How does a small protein grip the edge of a β-sheet? The site considered here, on a VOC domain-containing protein from Solirubrobacterales, presents a strand whose backbone can form hydrogen bonds and whose side chains mix charged groups with nonpolar ones. A binder must compensate for the water it displaces from the polar atoms while fitting around the rest.

The target sequence: MTQTVFPCLTFSDAKASFDWLERALGAERLAVYEDEEGGVVHAELRIGNSTIMAGDERAGSRATPPGVSVVYVVVDDADAAYERARAAGAEVTEPVDQDYGSRDITVTDLDGNRWSLGTYRGAGEADG

The starting design, a minibinder of 69 residues: SRVLRVIPADDPPDIGEVYAFGREILRRGLTSPEDIVRFAREFGNLDVVVYDEGDDIVVEVSGRRRRRQ

Co-folded model of the target and the binder:
């Protein structure tokens, strides 16, 4: 499967945020491209079946600034996702059943980005 | 799982070539320093130093034309 849409986020401390994403959301770092000072110029992480692009905040970047993004992630089990985030010490809401047929949580990362993890799979997805 | 880290060294190739190199390492599933060094030669005869650091595979990339004076 070839992904064609990639979220592009920046973080105030990308390496710390990557550790947090791994612990709280089960993200997997794939590749990290650094500069000579150890800053992250570009990185790719897997979350679920998709990849995001990320790096340290830098002047002139067209990626969103740290802390202003909302990302929706489909999960099979919002209660399990809640327990993972809570065990990692993340700021997370308790699972809630939404009127549109999703059970979801919201996890707030180190910069204040909000990660909404929910069971609604979107209008265009065939049931698997 | 192993994380690929790519770091510039002396006179690195342009960033586009570095990204293409890293993408091919991942696509081919290369996880050992020896395999990555061999691949660097095939890919563009890149001068690399590859080593393990914990769970990471670190690739320091220089340009092809390194020479002693």

Every structure described is computed, and every gain, loss or unchanged result is likewise an estimate, not a measurement.

In the starting model, the binder's first strand pairs with the target backbone at L30, V32 and E34, while its first helix rests on target Y33 and H42. Each design adds one mutation to the baseline, meaning the best design so far, initially the starting sequence.

We begin with G to E at position 22, in the binder's first helix. Of the two, baseline and variant, the baseline is by far the better predicted binder. G22 only grazes target Y33, and with glutamate there the binder cannot be placed with confidence. Glycine probably leaves room for the helix to approach, room that a long, charged side chain would take up.

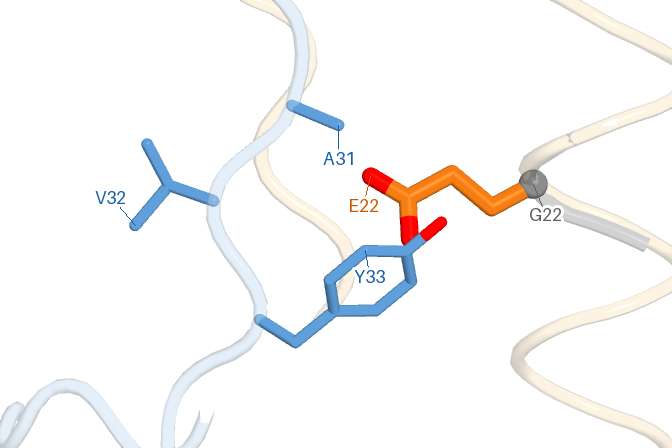
G to E at position 22, laid onto the earlier design's pose, with the old side chain in gray, the new in orange, and target A31, V32 and Y33 in blue. Each close-up shows one of several predicted models, with close polar atoms joined by dashes; a bond that most other predictions lack is treated as absent in the text.

With Y to N at position 19, in the same helix, the design is expected to bind far worse. Binder Y19 lies against target Y33 and H42, whereas the asparagine variant yields no reliable arrangement of the complex. A short polar amide seems a poor substitute for a broad aromatic surface.

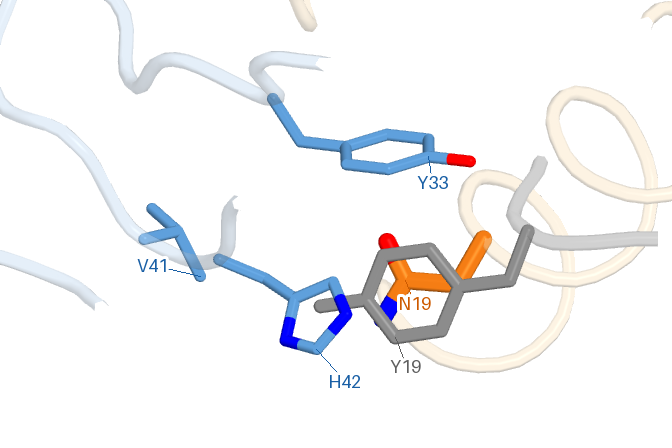
Y to N at position 19, with target Y33, V41 and H42.

In the binder's first strand, L to Y at position 4 pushes predicted binding downward. Both residues make backbone hydrogen bonds to target L30 and V32, but only leucine nestles against target A31. The strand pairing survives, so the cost likely comes from the poorer fit of the rigid ring.

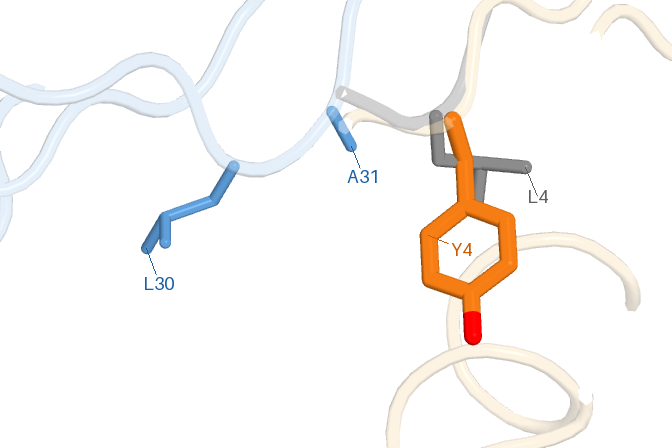
L to Y at position 4, with target L30 and A31.

With I to N at position 7, further along that strand, modelled binding is far weaker than for the baseline. Isoleucine packs against target E34, and the variant has no dependable binding mode. Note that glutamate has a nonpolar stem beneath its charge. Isoleucine can cover that stem and also favors strand geometry, so asparagine may give up both advantages.

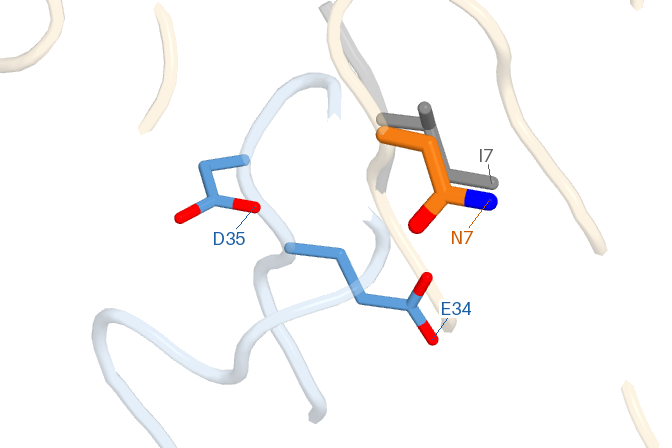
I to N at position 7, with target E34 and D35.

By the model's reckoning, R to N at position 2 gives about as good a binder as the baseline. Neither residue keeps a steady hold on the target from this loop, which fits the neutral result. The mutation is not kept.

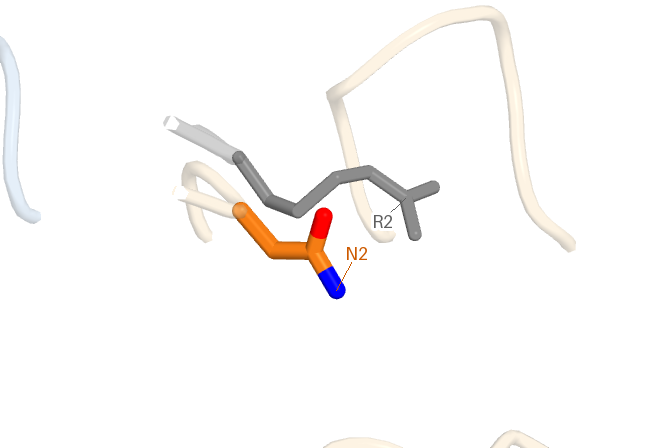
R to N at position 2, with no target residue near enough to draw.

Now compare I to Y at position 7 with the baseline: the baseline is predicted to bind far better. In place of isoleucine's contact with target E34, we get a complex too uncertain to interpret. Tyrosine is generally comfortable in strands, so the position apparently depends on side-chain shape too.

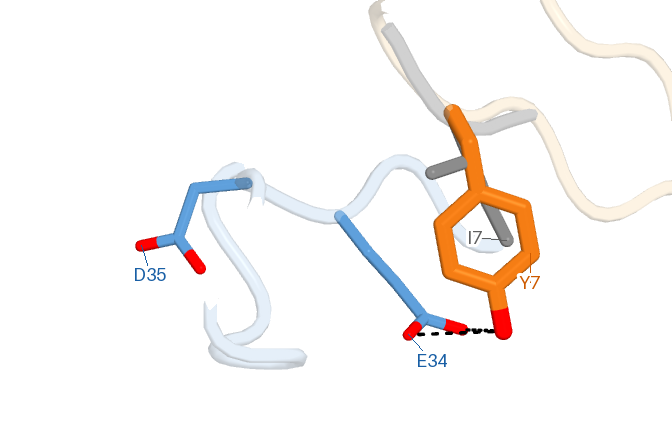
I to Y at position 7, with target E34 and D35.

Y to P at position 19 leaves a design expected to bind far worse. Where tyrosine presses on target Y33 and H42, proline hardly reaches either. The binder shifts, bringing its D10 near the like charge of target E36. Proline can distort a helix, but the loss it shares with asparagine is the ring, suggesting that aromatic packing matters here.

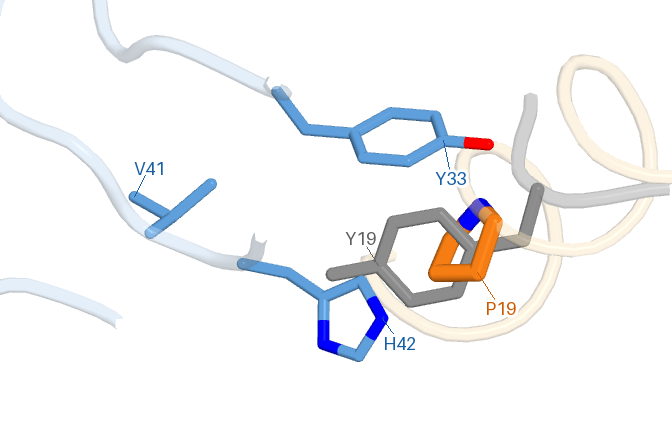
Y to P at position 19, with target Y33, V41 and H42.

V to H at position 6, in the middle of the pairing strand, drives computed binding sharply down. Histidine retains valine's backbone bonds to target V32 and E34 and its contact with target Y33. However, binder L4 loses its bond to target L30 and its packing against target A31. The larger side chain may lever the neighboring stretch of strand away.

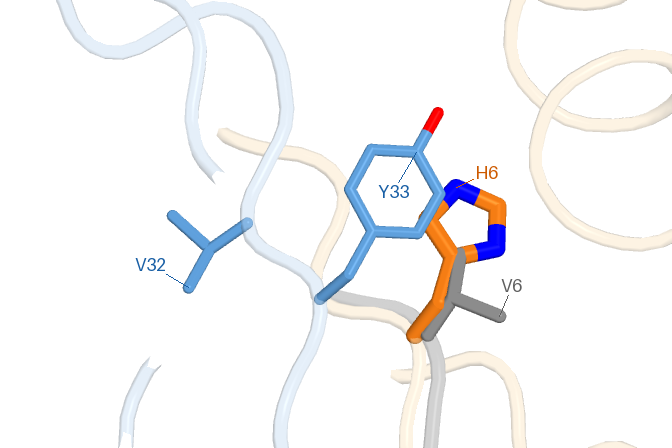
V to H at position 6, with target V32 and Y33.

With S to A at position 1, the binder's N-terminal residue, predicted binding is about the same as for the baseline. Serine's hydrogen bond to target E28 disappears, and alanine makes no lasting contact. An exposed hydrogen bond competes with water, which may be why this one is worth little. The baseline keeps its serine.

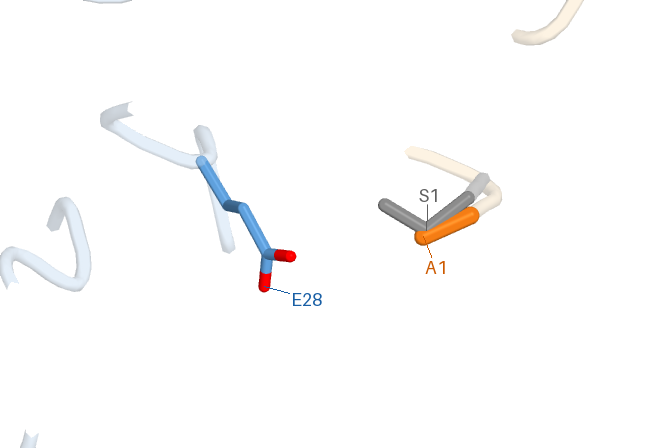
S to A at position 1, with target E28.

The model rates S to I at position 1 a far weaker binder than the baseline. Isoleucine trades the hydrogen bond to target E28 for packing against the same residue. Since alanine loses that bond without evident cost, the contacts do not explain so large a drop.

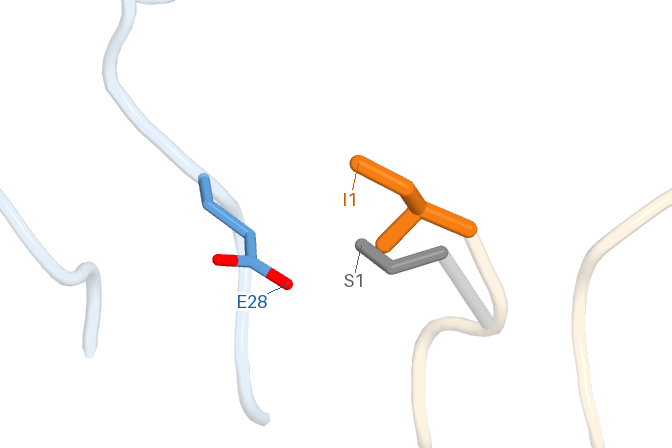
S to I at position 1, with target E28.

Between the baseline and V to W at position 6, the prediction strongly favors the baseline. Tryptophan still bonds to the backbone of target V32 and E34 and touches target Y33, but binder L4 again lets go of target L30 and A31. Two different rings cause the same loss nearby, which suggests that space here is limited.

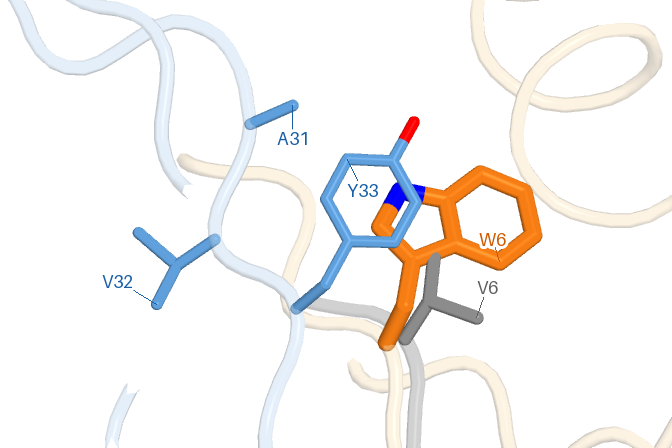
V to W at position 6, with target A31, V32 and Y33.

With V to T at position 3, early in the binder's strand, the design is expected to bind better. Valine rests against target R29, and threonine keeps that contact while adding a hydrogen bond to the R29 backbone. The two side chains are both β-branched and similar in size, so the hydroxyl plausibly adds a bond without disturbing the fit. This design becomes the baseline.

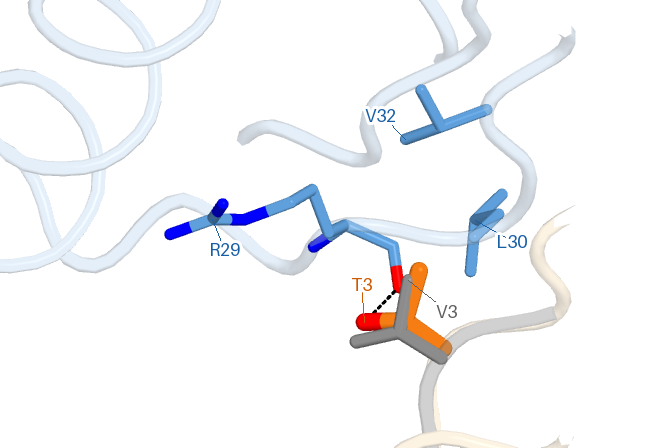
V to T at position 3, with target R29, L30 and V32.

P to M at position 8, toward the strand's other end, pushes predicted binding upward. Proline lies against target E34, D35 and E36 in this baseline. Methionine instead reaches target Y33 and V41 and forms a backbone hydrogen bond with target E34, while binder D10 gains a backbone hydrogen bond to target E36. Proline has no backbone NH to donate, so the mutation probably helps both by extending the pairing and by covering nonpolar surface. M8 joins T3 in the baseline.

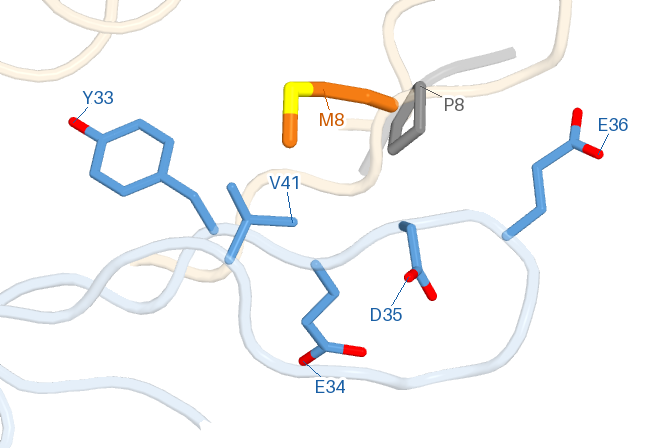
P to M at position 8, with target Y33, E34, D35, E36 and V41.

With V to K at position 6, computed binding is far weaker than for the baseline. Valine pairs with target V32 and E34 and sits against target Y33, but the lysine variant finds no convincing placement. Like histidine and tryptophan, lysine may be too large, and its charge would be costly to bury.

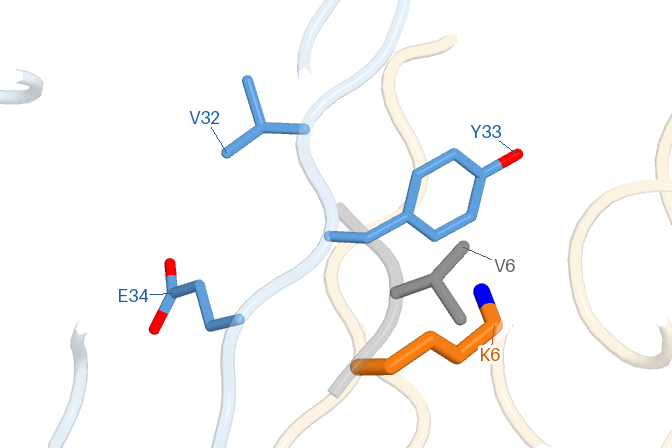
V to K at position 6, with target V32, Y33 and E34.

By the model's estimate, A to K at position 9, at the end of the strand, makes a stronger binder than the baseline. Alanine only brushes target E36, whereas lysine lies against it. The longer chain likely supplies useful contact, and a positive charge may suit this acidic loop, although no salt bridge is seen. K9 is carried forward with T3 and M8.

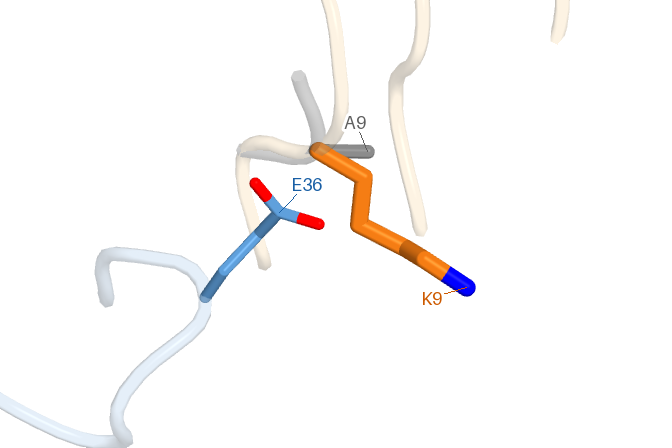
A to K at position 9, with target E36.

Set M to K at position 8 beside this baseline, and the baseline is the better predicted binder. Methionine now makes backbone bonds with target E34 and E36, besides packing against target Y33 and V41. Lysine keeps only the bond to E34. Its reach is similar, but its charged tip presumably suits the nonpolar patch less well than a thioether does.

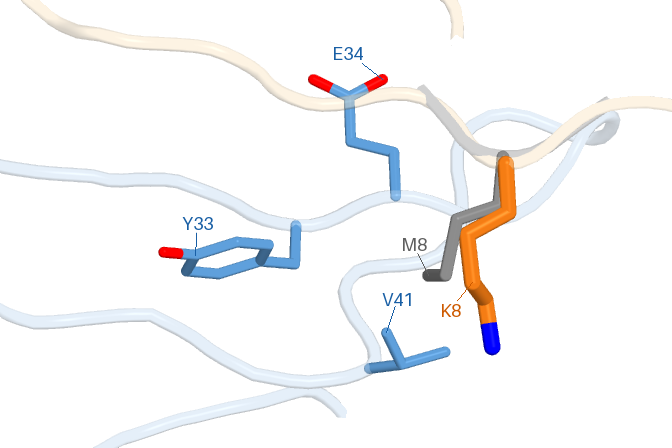
M to K at position 8, with target Y33, E34 and V41.

With I to N at position 7, this time on the baseline carrying T3, M8 and K9, the design is expected to bind worse. Asparagine still contacts target E34, yet binder S1 loses its hydrogen bond to target E28, and binder M8 comes off target Y33. Binder R5 also leaves the like charge of target K15, apparently too little relief to compensate. The penalty is smaller than before, perhaps because the longer pairing helps hold the strand in place. Isoleucine stays.

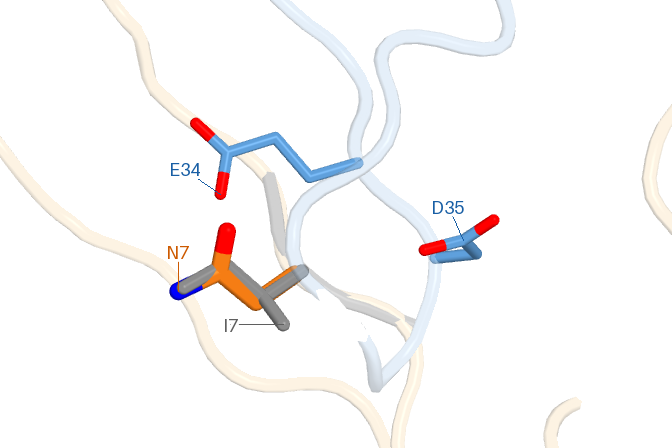
I to N at position 7, shown beside target E34 and D35.

The best design overall combines V to T at position 3, P to M at position 8 and A to K at position 9. It is predicted to bind far better than the start, and its interface is modelled with confidence.

Its sequence: SRTLRVIMKDDPPDIGEVYAFGREILRRGLTSPEDIVRFAREFGNLDVVVYDEGDDIVVEVSGRRRRRQ

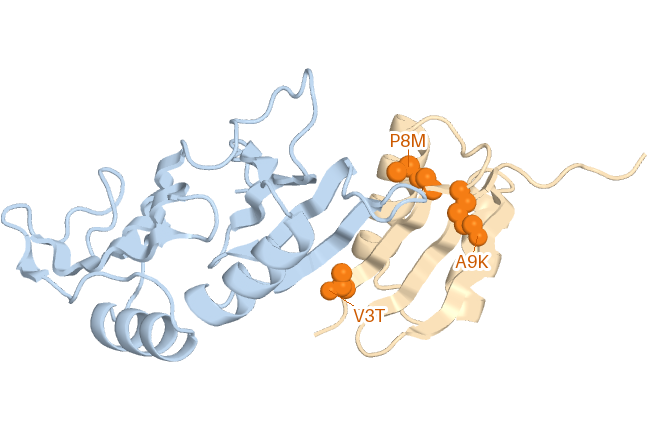
The whole final complex, with the target in pale blue, the binder in pale orange, and the side chains that differ from the start as orange spheres.

For this target, the predictions favor a binder strand that pairs with the backbone from target L30 through E36, using binder positions 4, 6 and 8. Along that strand they prefer threonine at 3 to bond with the backbone of target R29, leucine at 4 against target A31, a compact valine at 6 on target Y33, and isoleucine at 7 along target E34. Position 8 does best with a flexible, nonpolar methionine reaching target Y33 and V41, and position 9 with lysine beside target E36. The binder's helix completes the cover of target Y33 through V18 and the aromatic Y19, which also meets target H42, with glycine close by at 22.

The predictions disfavor large or charged side chains at binder position 6, tyrosine at 4 or 7, asparagine at 7, proline or lysine at 8, loss of the ring at 19, and glutamate at 22. The binder's N-terminus accepts alanine at 1 or asparagine at 2, but not isoleucine at 1. In general, they reward extending the backbone pairing and adding contacts at its ends while preserving the close nonpolar fit around target Y33.